Side-chain swaps in an antibody designed against RelE

The target was the addiction module toxin RelE from Bdellovibrionales: MNHVVWNQKVLKELRSFPEEVKDQLGFLIYRLQLGENVGMPQSRSMSSLGMGCHELRVKDKSGIFRVFYYLKIKDKVLIFHAFQKKTEKTSAKDLEQGKKNLKEMLNEKV

The starting design was an antibody Fv, numbered sequentially along each chain: VH: EVQLVESGGGLVQPGGSLRLSCAASGFTFSDYDFHWVRQSPGKGLEWVARIIVMLESVRYADSVKGRFTISADTSKNTAYLQMNSLRAEDTAIYYCSRDSPESYRTPEYWGQGTLVTVSS VL: DIQMTQSPILLSASVGDRVTITCRASQDISNNLAWYQQRTNGSPRLLIYSASTLQSGVPSRFSGSRSGTDFTLTISSLQPEDEADYYCQQGYSSKVTFGAGTKVEIK

In silico complex, binder last:
């Protein structure tokens, strides 16, 4: 089973999401831990973040939520950004924060 | 070897409180979800609560919602059940269980249980 | 909530008999159905998950099947050590539920 690795700021943000969102995310992350490919509509590749980057896609009555994850490290899933979507397109701010977070995680001894 | 050890059970009066602990070992604690399941004397299994440790996401049976709180402390590899406003019908053996990696929301490993008796 | 109706409540059989226990879900639960054994004074033991997949270390005389919302646990040749309570459990919903149980006794 793949081990999930967190950016600490991301974990705090994830834990703040509504319970219904966290329940859906729990199932999707479980599938990633099994090594399953999660495709549309629940996940997609994110070429704007770089090779191996993806996003989980969850919604409920309170809004639309996204979680960025990275698969290029053997037996690991790196979860490096999470946010509630404010507009139809992912904001440049969230893309840049995601890139920063992933760089920090990759520079650590994982 | 996967191990789950429950503790904290005992005799308590109606309206009282207890905190159950489930000490876990033999696996990466934060990678798994945990359940509390209870069994009244001579009766069947009743699911009580579940935590997704990583997300701190919780779910409760209607019979305990508002009175019980499930939590986890990853630094101690321990899941907890805080039980408040206890009633006679809460008398049971309480099992801690870890989910199967092979099937979602499927309790696979179970502790030996800890007895909670609620009596005047 | 999803209700799991389990039958029979009590089953008495002889060693070597084929034993069948059924569980009906109140709605579609896909294959997310598990079977447990609990011997006297023991903790529950997972036998079958995903409706029909045998848990590692469980004897091959145990099998599970699904037809729509009806699920069956079969013991092909009952052994003395199979005397126990048996429970079905759904994990499809975020609120997990168990059947009421079936006591299997040896005549």
């Amino acid at each position: 089973m793949n081990h999930v690795v967190w950016n600490q700021k991301v974990l705090k943000e994830l834990r703040s999401f509504p319970e219904e969102v966290k329940d859906q995310l729990g199932f999707l992350i479980y599938r990633l831990q099994l090594g399953e490919n999660v495709g549309m509509p629940q996940s997609r590749s994110m070429s704007s973040l770089g090779m191996g980057c993806h996003e989980l896609r969850v919604k409920d009555k309170s809004g639309i939520f996204r979680v960025f994850y990275y698969l290029k490290i053997k037996d690991k899933v790196l979860i490096f950004h999470a946010f509630q979507k404010k507009t139809e397109k992912t904001s440049a701010k969230d893309l840049e924060q995601g890139k920063k977070n992933l760089k920090e995680m990759l520079n650590e001894k994982v | 070897e996967v191990q789950l050890v429950e503790s904290g059970g005992g005799l308590v009066q109606p309206g009282g409180s207890l905190r159950l602990s489930c000490a876990a070992s033999g696996f990466t604690f934060s990678d798994y979800d945990f359940h509390w399941v209870r069994q009244s004397p001579g009766k069947g299994l009743e699911w009580v609560a579940r935590i997704i440790v990583m997300l701190e996401s919780v779910r409760y049976a209607d019979s305990v919602k508002g009175r019980f709180t499930i939590s986890a402390d990853t630094s101690k590899n321990t899941a907890y059940l805080q039980m408040n406003s206890l009633r006679a019908e809460d008398t049971a053996i309480y099992y801690c269980s870890r989910d199967s990696p092979e099937s979602y929301r499927t309790p696979e490993y179970w502790g030996q249980g800890t007895l909670v008796t609620v009596s005047s | 909530d999803i209700q799991m109706t389990q039958s029979p409540i009590l089953l008495s059989a002889s060693v070597g008999d084929r034993v069948t226990i059924t569980c009906r879900a109140s709605q579609d639960i896909s294959n997310n159905l598990a079977w447990y054994q609990q011997r006297t004074n023991g903790s529950p033991r997972l036998l079958i998950y995903s409706a029909s997949t045998l848990q590692s270390g469980v004897p091959s005389r145990f099998s599970g099947s699904r037809s729509g919302t009806d699920f069956t646990l079969t013991i092909s040749s009952l052994q003395p050590e199979d005397e126990a309570d048996y429970y079905c459990q759904q994990g499809y919903s975020s609120k997990v539920t168990f059947g009421a149980g079936t006591k299997v006794e040896i005549k």

All structures and binding outcomes described here were predicted by computer, and none came from an experiment.

The first candidate, heavy-chain Ser57Arg + Ser103Asp + Arg105Lys, scored far below the starting design. Originally, Ser57 had hydrogen-bonded to target Glu19 and rested against Lys22, the Ser103 backbone had bonded to target Tyr30, and Arg105 had formed a salt bridge with target Asp23. The variant could not be placed reliably on RelE. A long, positive arginine may have been awkward beside that lysine, but no single swap could be blamed.

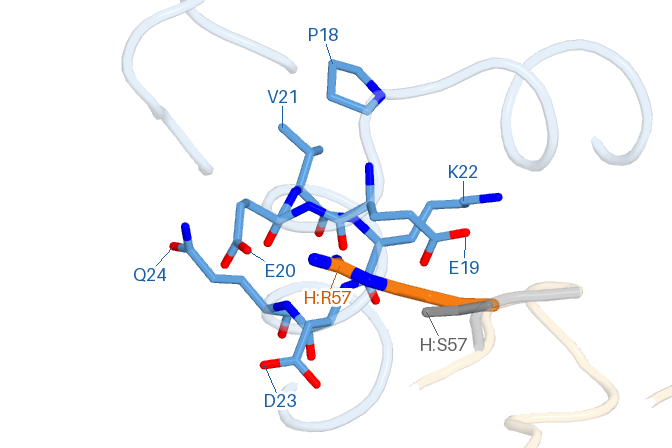
Heavy-chain Ser57Arg is overlaid on the earlier pose, with the old side chain gray, the new one orange, and target residues including Glu19 and Lys22 blue. Each close-up shows one of several predicted models, with close polar atoms joined by dashes; the text counts only contacts that most of the models share.

Heavy-chain Ser103Gly, tried alone, scored below the starting design. Glycine kept the backbone hydrogen bond to target Tyr30, and heavy-chain Glu102 gained one to the same residue. The contacts therefore did not explain the decline, though glycine may have made the loop too flexible.

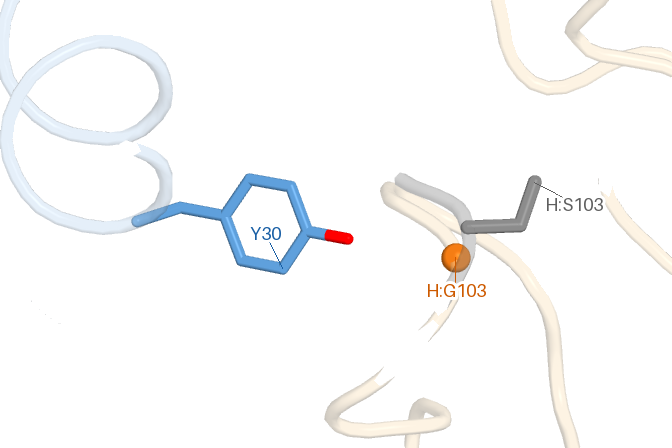
Heavy-chain Ser103Gly is shown beside target Tyr30.

Next came heavy-chain Asp31Asn + Met54Tyr + Leu55Phe, which was computed to be strongly unfavorable. Asp31 had hydrogen-bonded to target His3, Met54 had lain against target Trp6, and Leu55 had nestled among target Leu14, Lys22 and Leu25. No dependable arrangement of the complex emerged, so crowding by the neighboring new rings was only one possible reason.

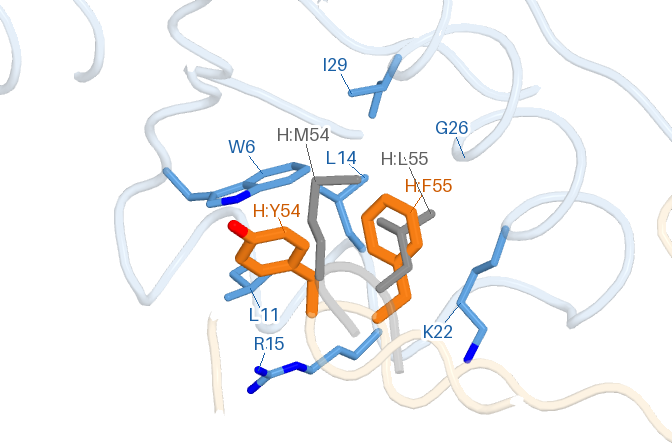
Heavy-chain Met54Tyr and Leu55Phe appear near target Trp6, Leu14, Arg15 and Lys22.

Heavy-chain Leu55His + Arg59Lys + Pro101Asp scored far below the starting design, and its position on the target was uncertain. Histidine brought polarity to the largely greasy surroundings of Leu55. Lysine kept the charge of Arg59, which had paired with target Glu20, but changed its geometry. Aspartate put a charge where Pro101 had touched target Met1. Any of these could have contributed.

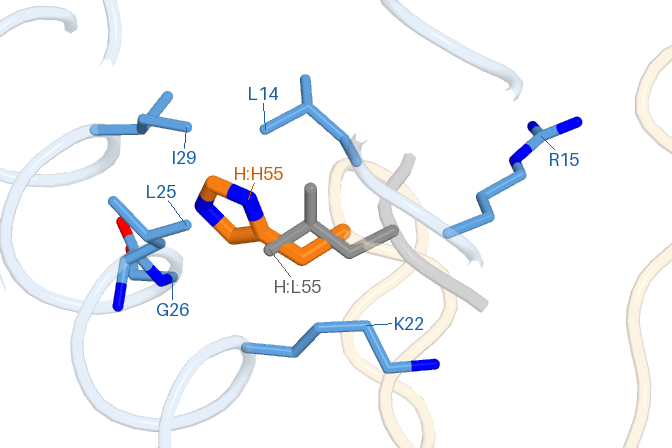
Heavy-chain Leu55His is overlaid on the earlier pose among target Leu14, Lys22 and Leu25.

The combination of heavy-chain Asp31Ser + Tyr32Phe + Glu56Leu was computed to be unfavorable. Position 31 lost its hydrogen bonds to target His3 and Gln33, and position 32 no longer stayed against target Met1. Leu56 still lay along target Arg15 and kept the backbone bond to Lys22, but an uncharged side chain could not preserve glutamate's salt bridge to that arginine.

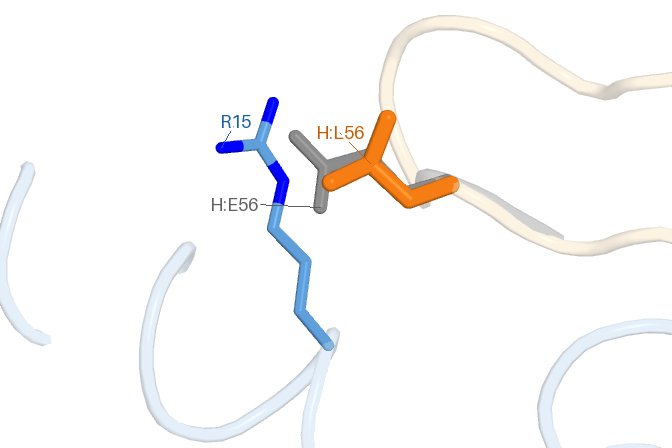
Heavy-chain Glu56Leu is shown with target Arg15.

Heavy-chain Tyr32Trp + Tyr104Ile, together with light-chain Ser94Gln, scored far below the starting design and gave no trustworthy model of the complex. Tyr104 had pressed against target Phe27 and Tyr30 and hydrogen-bonded to the Phe27 backbone, whereas Ser94 had only grazed target Asp23. Losing the ring and hydroxyl of Tyr104 was a plausible cost, though the larger ring at position 32 might also have interfered.

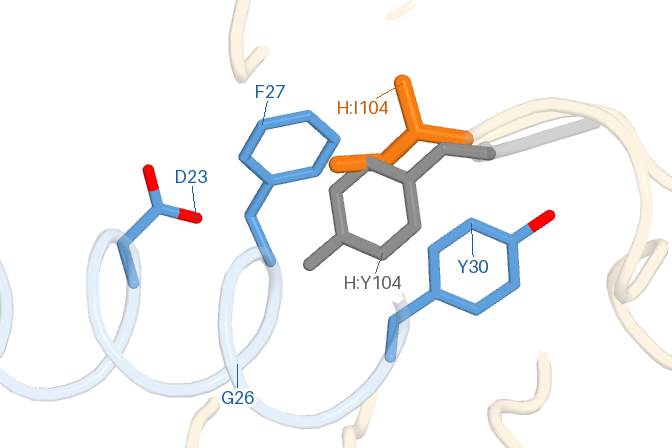
Heavy-chain Tyr104Ile is overlaid on the earlier pose beside target Phe27 and Tyr30.

For heavy-chain Glu56Asp + Ser100Glu + Glu102Val, the computed effect was strongly unfavorable. Aspartate kept the charge of Glu56 on a shorter arm, which may have reached target Arg15 less well. Ser100 and Glu102 had only brushed target Tyr30, but swapping them moved a charge within their loop. Without a reliable placement, these explanations remained guesses.

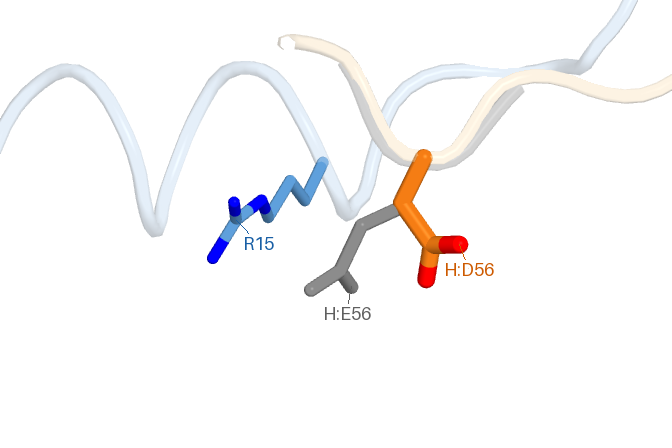
Heavy-chain Glu56Asp appears next to target Arg15.

Heavy-chain Asp31Ser on its own scored far below the starting design. Serine gave up the hydrogen bonds to target His3 and Gln33, retaining only a faint contact with the latter, and heavy-chain Tyr32 came away from target Met1. This suggested that aspartate helped seat its neighbor too. The contacts did not reveal why the drop was steeper than in the earlier combination containing this swap.

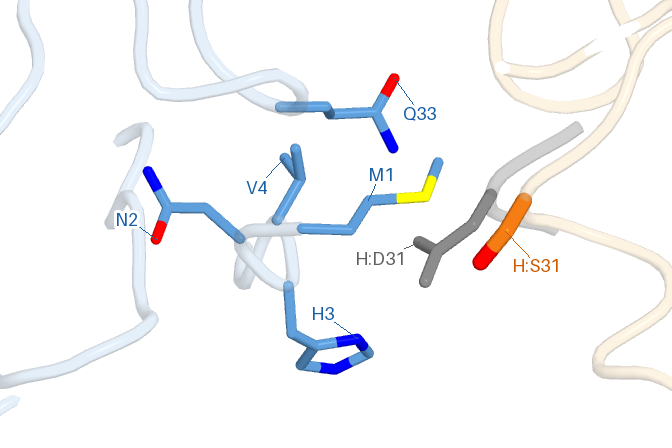
Heavy-chain Asp31Ser is shown near target Met1, His3 and Gln33.

Heavy-chain Phe34Met scored above the starting design and was carried forward as the best design so far. Neither side chain made lasting contact with RelE, so the interface offered no direct explanation. A flexible methionine may have changed how the first heavy-chain binding loop was supported.

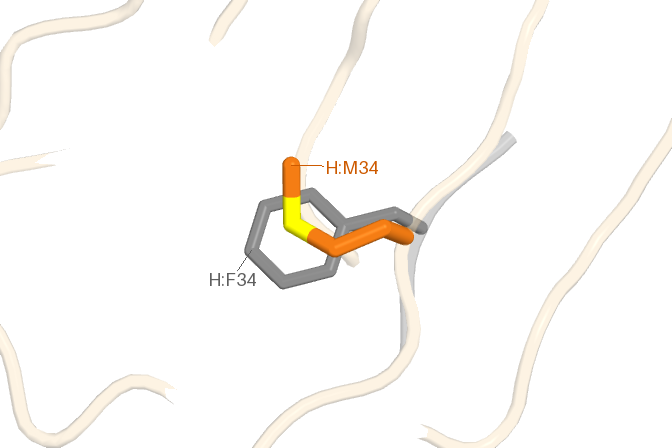
Heavy-chain Phe34Met is shown with no target residue close enough to draw.

On that new background, heavy-chain Thr28Tyr + Leu55Asp + Arg59Gln was computed to be strongly unfavorable, with no convincing placement on the target. Thr28 had scarcely reached target His3, but Leu55 had sat among Leu14, Lys22 and Leu25, and Arg59 had formed salt bridges with target Glu20 and Asp23. Putting a carboxylate among leucines and removing a positive charge from an acidic patch were both likely costs.

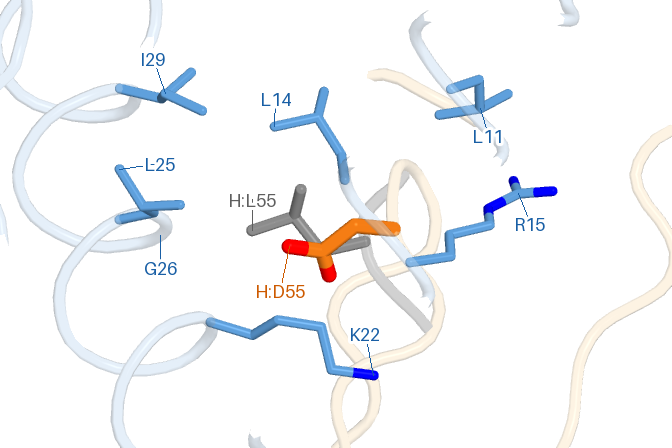
Heavy-chain Leu55Asp is overlaid on the earlier pose near target Leu14, Lys22 and Leu25.

Heavy-chain Val58Ile scored about level with the best design so far and was not kept. Both residues hydrogen-bonded to target Glu19 through the backbone, which was probably why a slightly larger side chain made little difference.

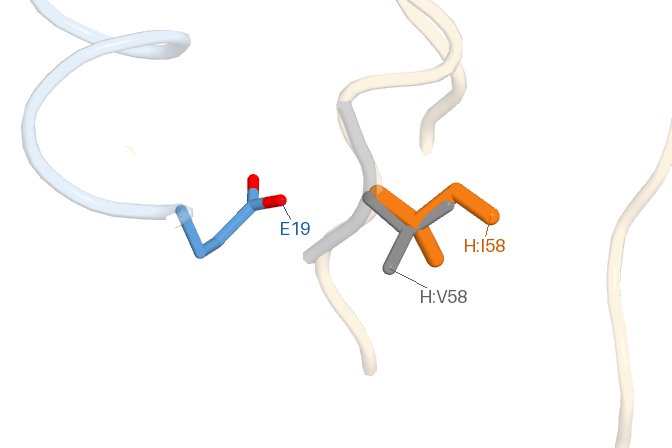
Heavy-chain Val58Ile appears beside target Glu19.

The swap heavy-chain Met54Gly was computed to be favorable, and it joined Phe34Met in the best design so far. Glycine retained the backbone hydrogen bond to target Arg15 but surrendered methionine's contacts with target Val4, Trp6 and Ile29. Heavy-chain Leu55 also stopped packing against target Lys22, and heavy-chain Ser103 lost its bond to target Tyr30. These losses could not explain a gain. Perhaps methionine had fitted imperfectly, or glycine let the loop relax.

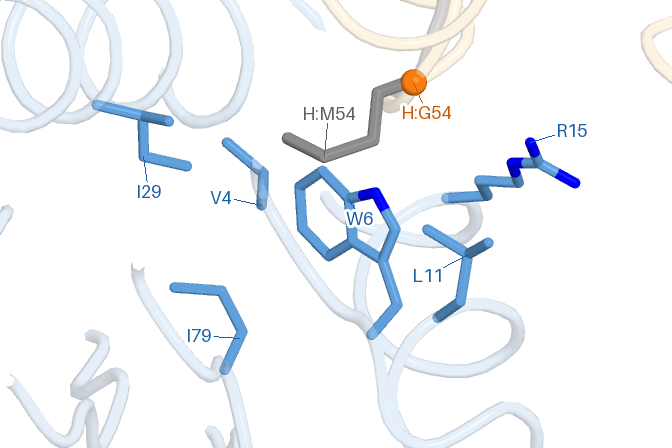
Heavy-chain Met54Gly is shown among target Val4, Trp6, Arg15 and Ile29.

Heavy-chain Tyr32Phe + Gly54Phe + Pro101Phe scored above the best design so far and took its place. Phe32 stayed against target Met1. Phe54 reached target Val4, Trp6 and Ile29 while preserving the backbone bond to Arg15. Phe101 kept proline's contacts with target Met1 and Tyr30 and extended to Gln33 and Leu34. Nearby, heavy-chain Asp31 settled against target Met1, and heavy-chain Leu55 exchanged a contact with target Trp6 for one with Lys22. The rings appeared to cover nonpolar surface well, although the gain belonged to the swaps as a group.

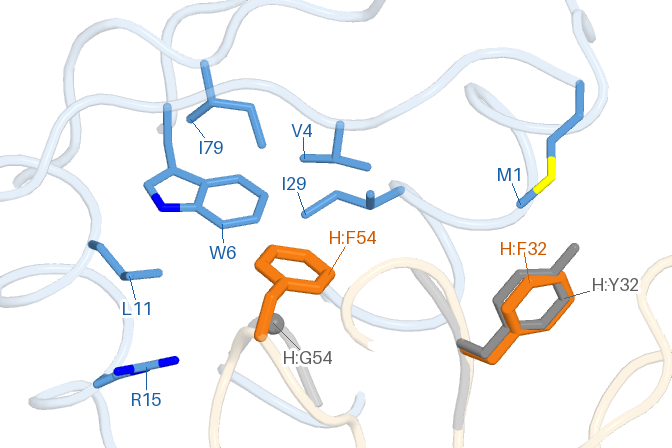
Heavy-chain Tyr32Phe and Gly54Phe appear with target Met1, Val4, Trp6 and Ile29.

Heavy-chain Phe54Met restored the original residue and scored below the best design so far. Methionine still touched target Trp6 and Ile29 and kept the backbone bond to Arg15, but it missed Val4. Since glycine had also outscored methionine, size alone could not be the rule. One reading was that a rigid ring filled the space profitably, while a flexible chain gained too little to repay the cost of holding it still.

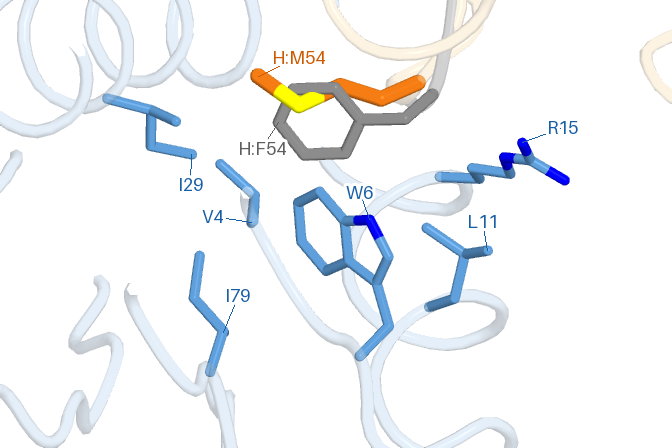
Heavy-chain Phe54Met is shown near target Val4, Trp6 and Ile29.

With heavy-chain Ser30Gly + Ser57Asp + Tyr104Leu, the candidate scored far below the best design so far and could not be positioned with confidence. Ser30 had only skimmed target Trp6. Aspartate brought a negative charge where Ser57 had bonded to the likewise negative target Glu19, and leucine lacked the ring and hydroxyl that Tyr104 had presented to target Phe27 and Tyr30. The separate effects could not be untangled.

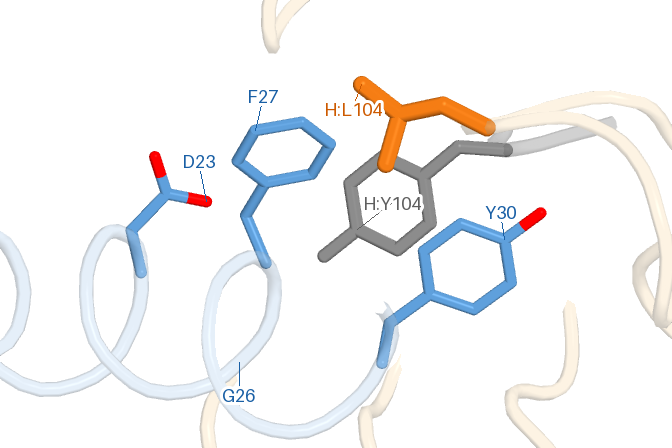
Heavy-chain Tyr104Leu is overlaid on the earlier pose next to target Phe27 and Tyr30.

Heavy-chain Phe101Trp + Glu102Asn + Arg105Asn was computed to be strongly unfavorable. Tryptophan kept the contacts with target Met1, Tyr30 and Gln33 but lost Leu34, while position 102 remained at the fringe of target Tyr30. The short, neutral Asn105 gave up the salt bridge to target Asp23, and heavy-chain Tyr104 lost its hydrogen bond to the target Phe27 backbone. The disturbance seemed to extend along the loop.

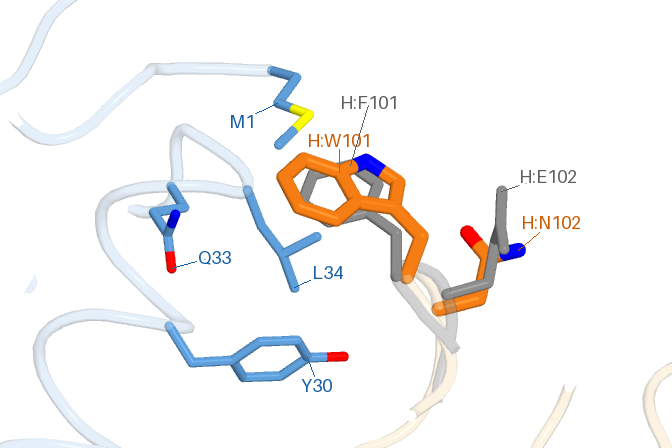
Heavy-chain Phe101Trp and Glu102Asn appear with target Met1, Tyr30, Gln33 and Leu34.

Heavy-chain Asp31Ser, now made in the best design so far, scored below it. Serine retained the backbone bond to target Gln33, but lost the packing against Met1 and His3 and the hydrogen bonds to His3 and the Val4 backbone. Heavy-chain Phe54 also lost touch with target Val4. Once again, aspartate appeared to support contacts beyond its own.

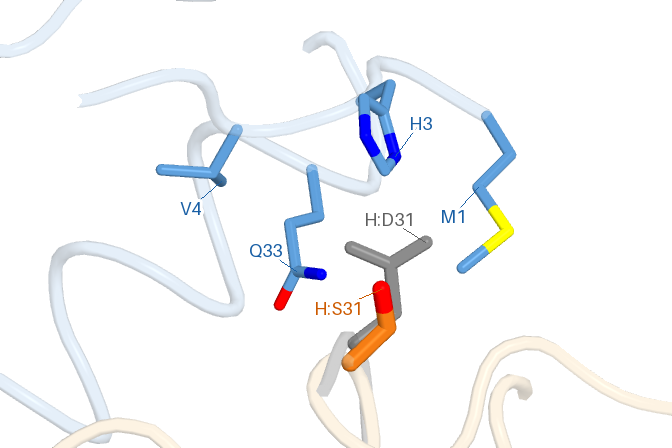
Heavy-chain Asp31Ser is shown with target Met1, His3, Val4 and Gln33.

The best design overall carried heavy-chain Tyr32Phe + Phe34Met + Met54Phe + Pro101Phe. It scored far above the starting design, and its interface was predicted with confidence. Its sequence was: VH: EVQLVESGGGLVQPGGSLRLSCAASGFTFSDFDMHWVRQSPGKGLEWVARIIVFLESVRYADSVKGRFTISADTSKNTAYLQMNSLRAEDTAIYYCSRDSFESYRTPEYWGQGTLVTVSS VL: DIQMTQSPILLSASVGDRVTITCRASQDISNNLAWYQQRTNGSPRLLIYSASTLQSGVPSRFSGSRSGTDFTLTISSLQPEDEADYYCQQGYSSKVTFGAGTKVEIK

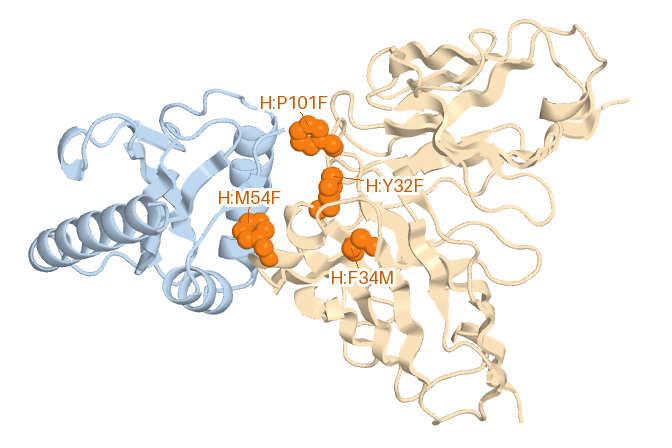
The whole final complex shows the target in pale blue and the binder in pale orange, with side chains that differ from the start as orange spheres.

Taken together, the predictions favored a heavy-chain interface that paired nonpolar packing with well-placed charges. Phe54 covered target Val4, Trp6 and Ile29, and Leu55 fitted among target Leu14, Lys22 and Leu25. Phe32 and Phe101 met target Met1, with Phe101 also reaching Gln33 and Leu34, while Tyr104 lay against target Phe27 and Tyr30. Met34 was preferred to phenylalanine despite having no steady contact with RelE.

Among the polar heavy-chain positions, the clearest preference was for aspartate over serine at 31, beside target His3. The favored design also set Glu56 against target Arg15, the small Ser57 beside target Glu19, and Arg50, Arg59 and Arg105 against the target's acidic patch at Glu20 and Asp23.

The predictions argued against heavy-chain serine at 31, methionine at 54 and glycine at 103. They also disfavored candidates that put polar residues at 55, charged ones at 57 or aliphatic ones at 104, or that replaced Glu56, Arg59 or Arg105, although those warnings rested only on swaps made in combination.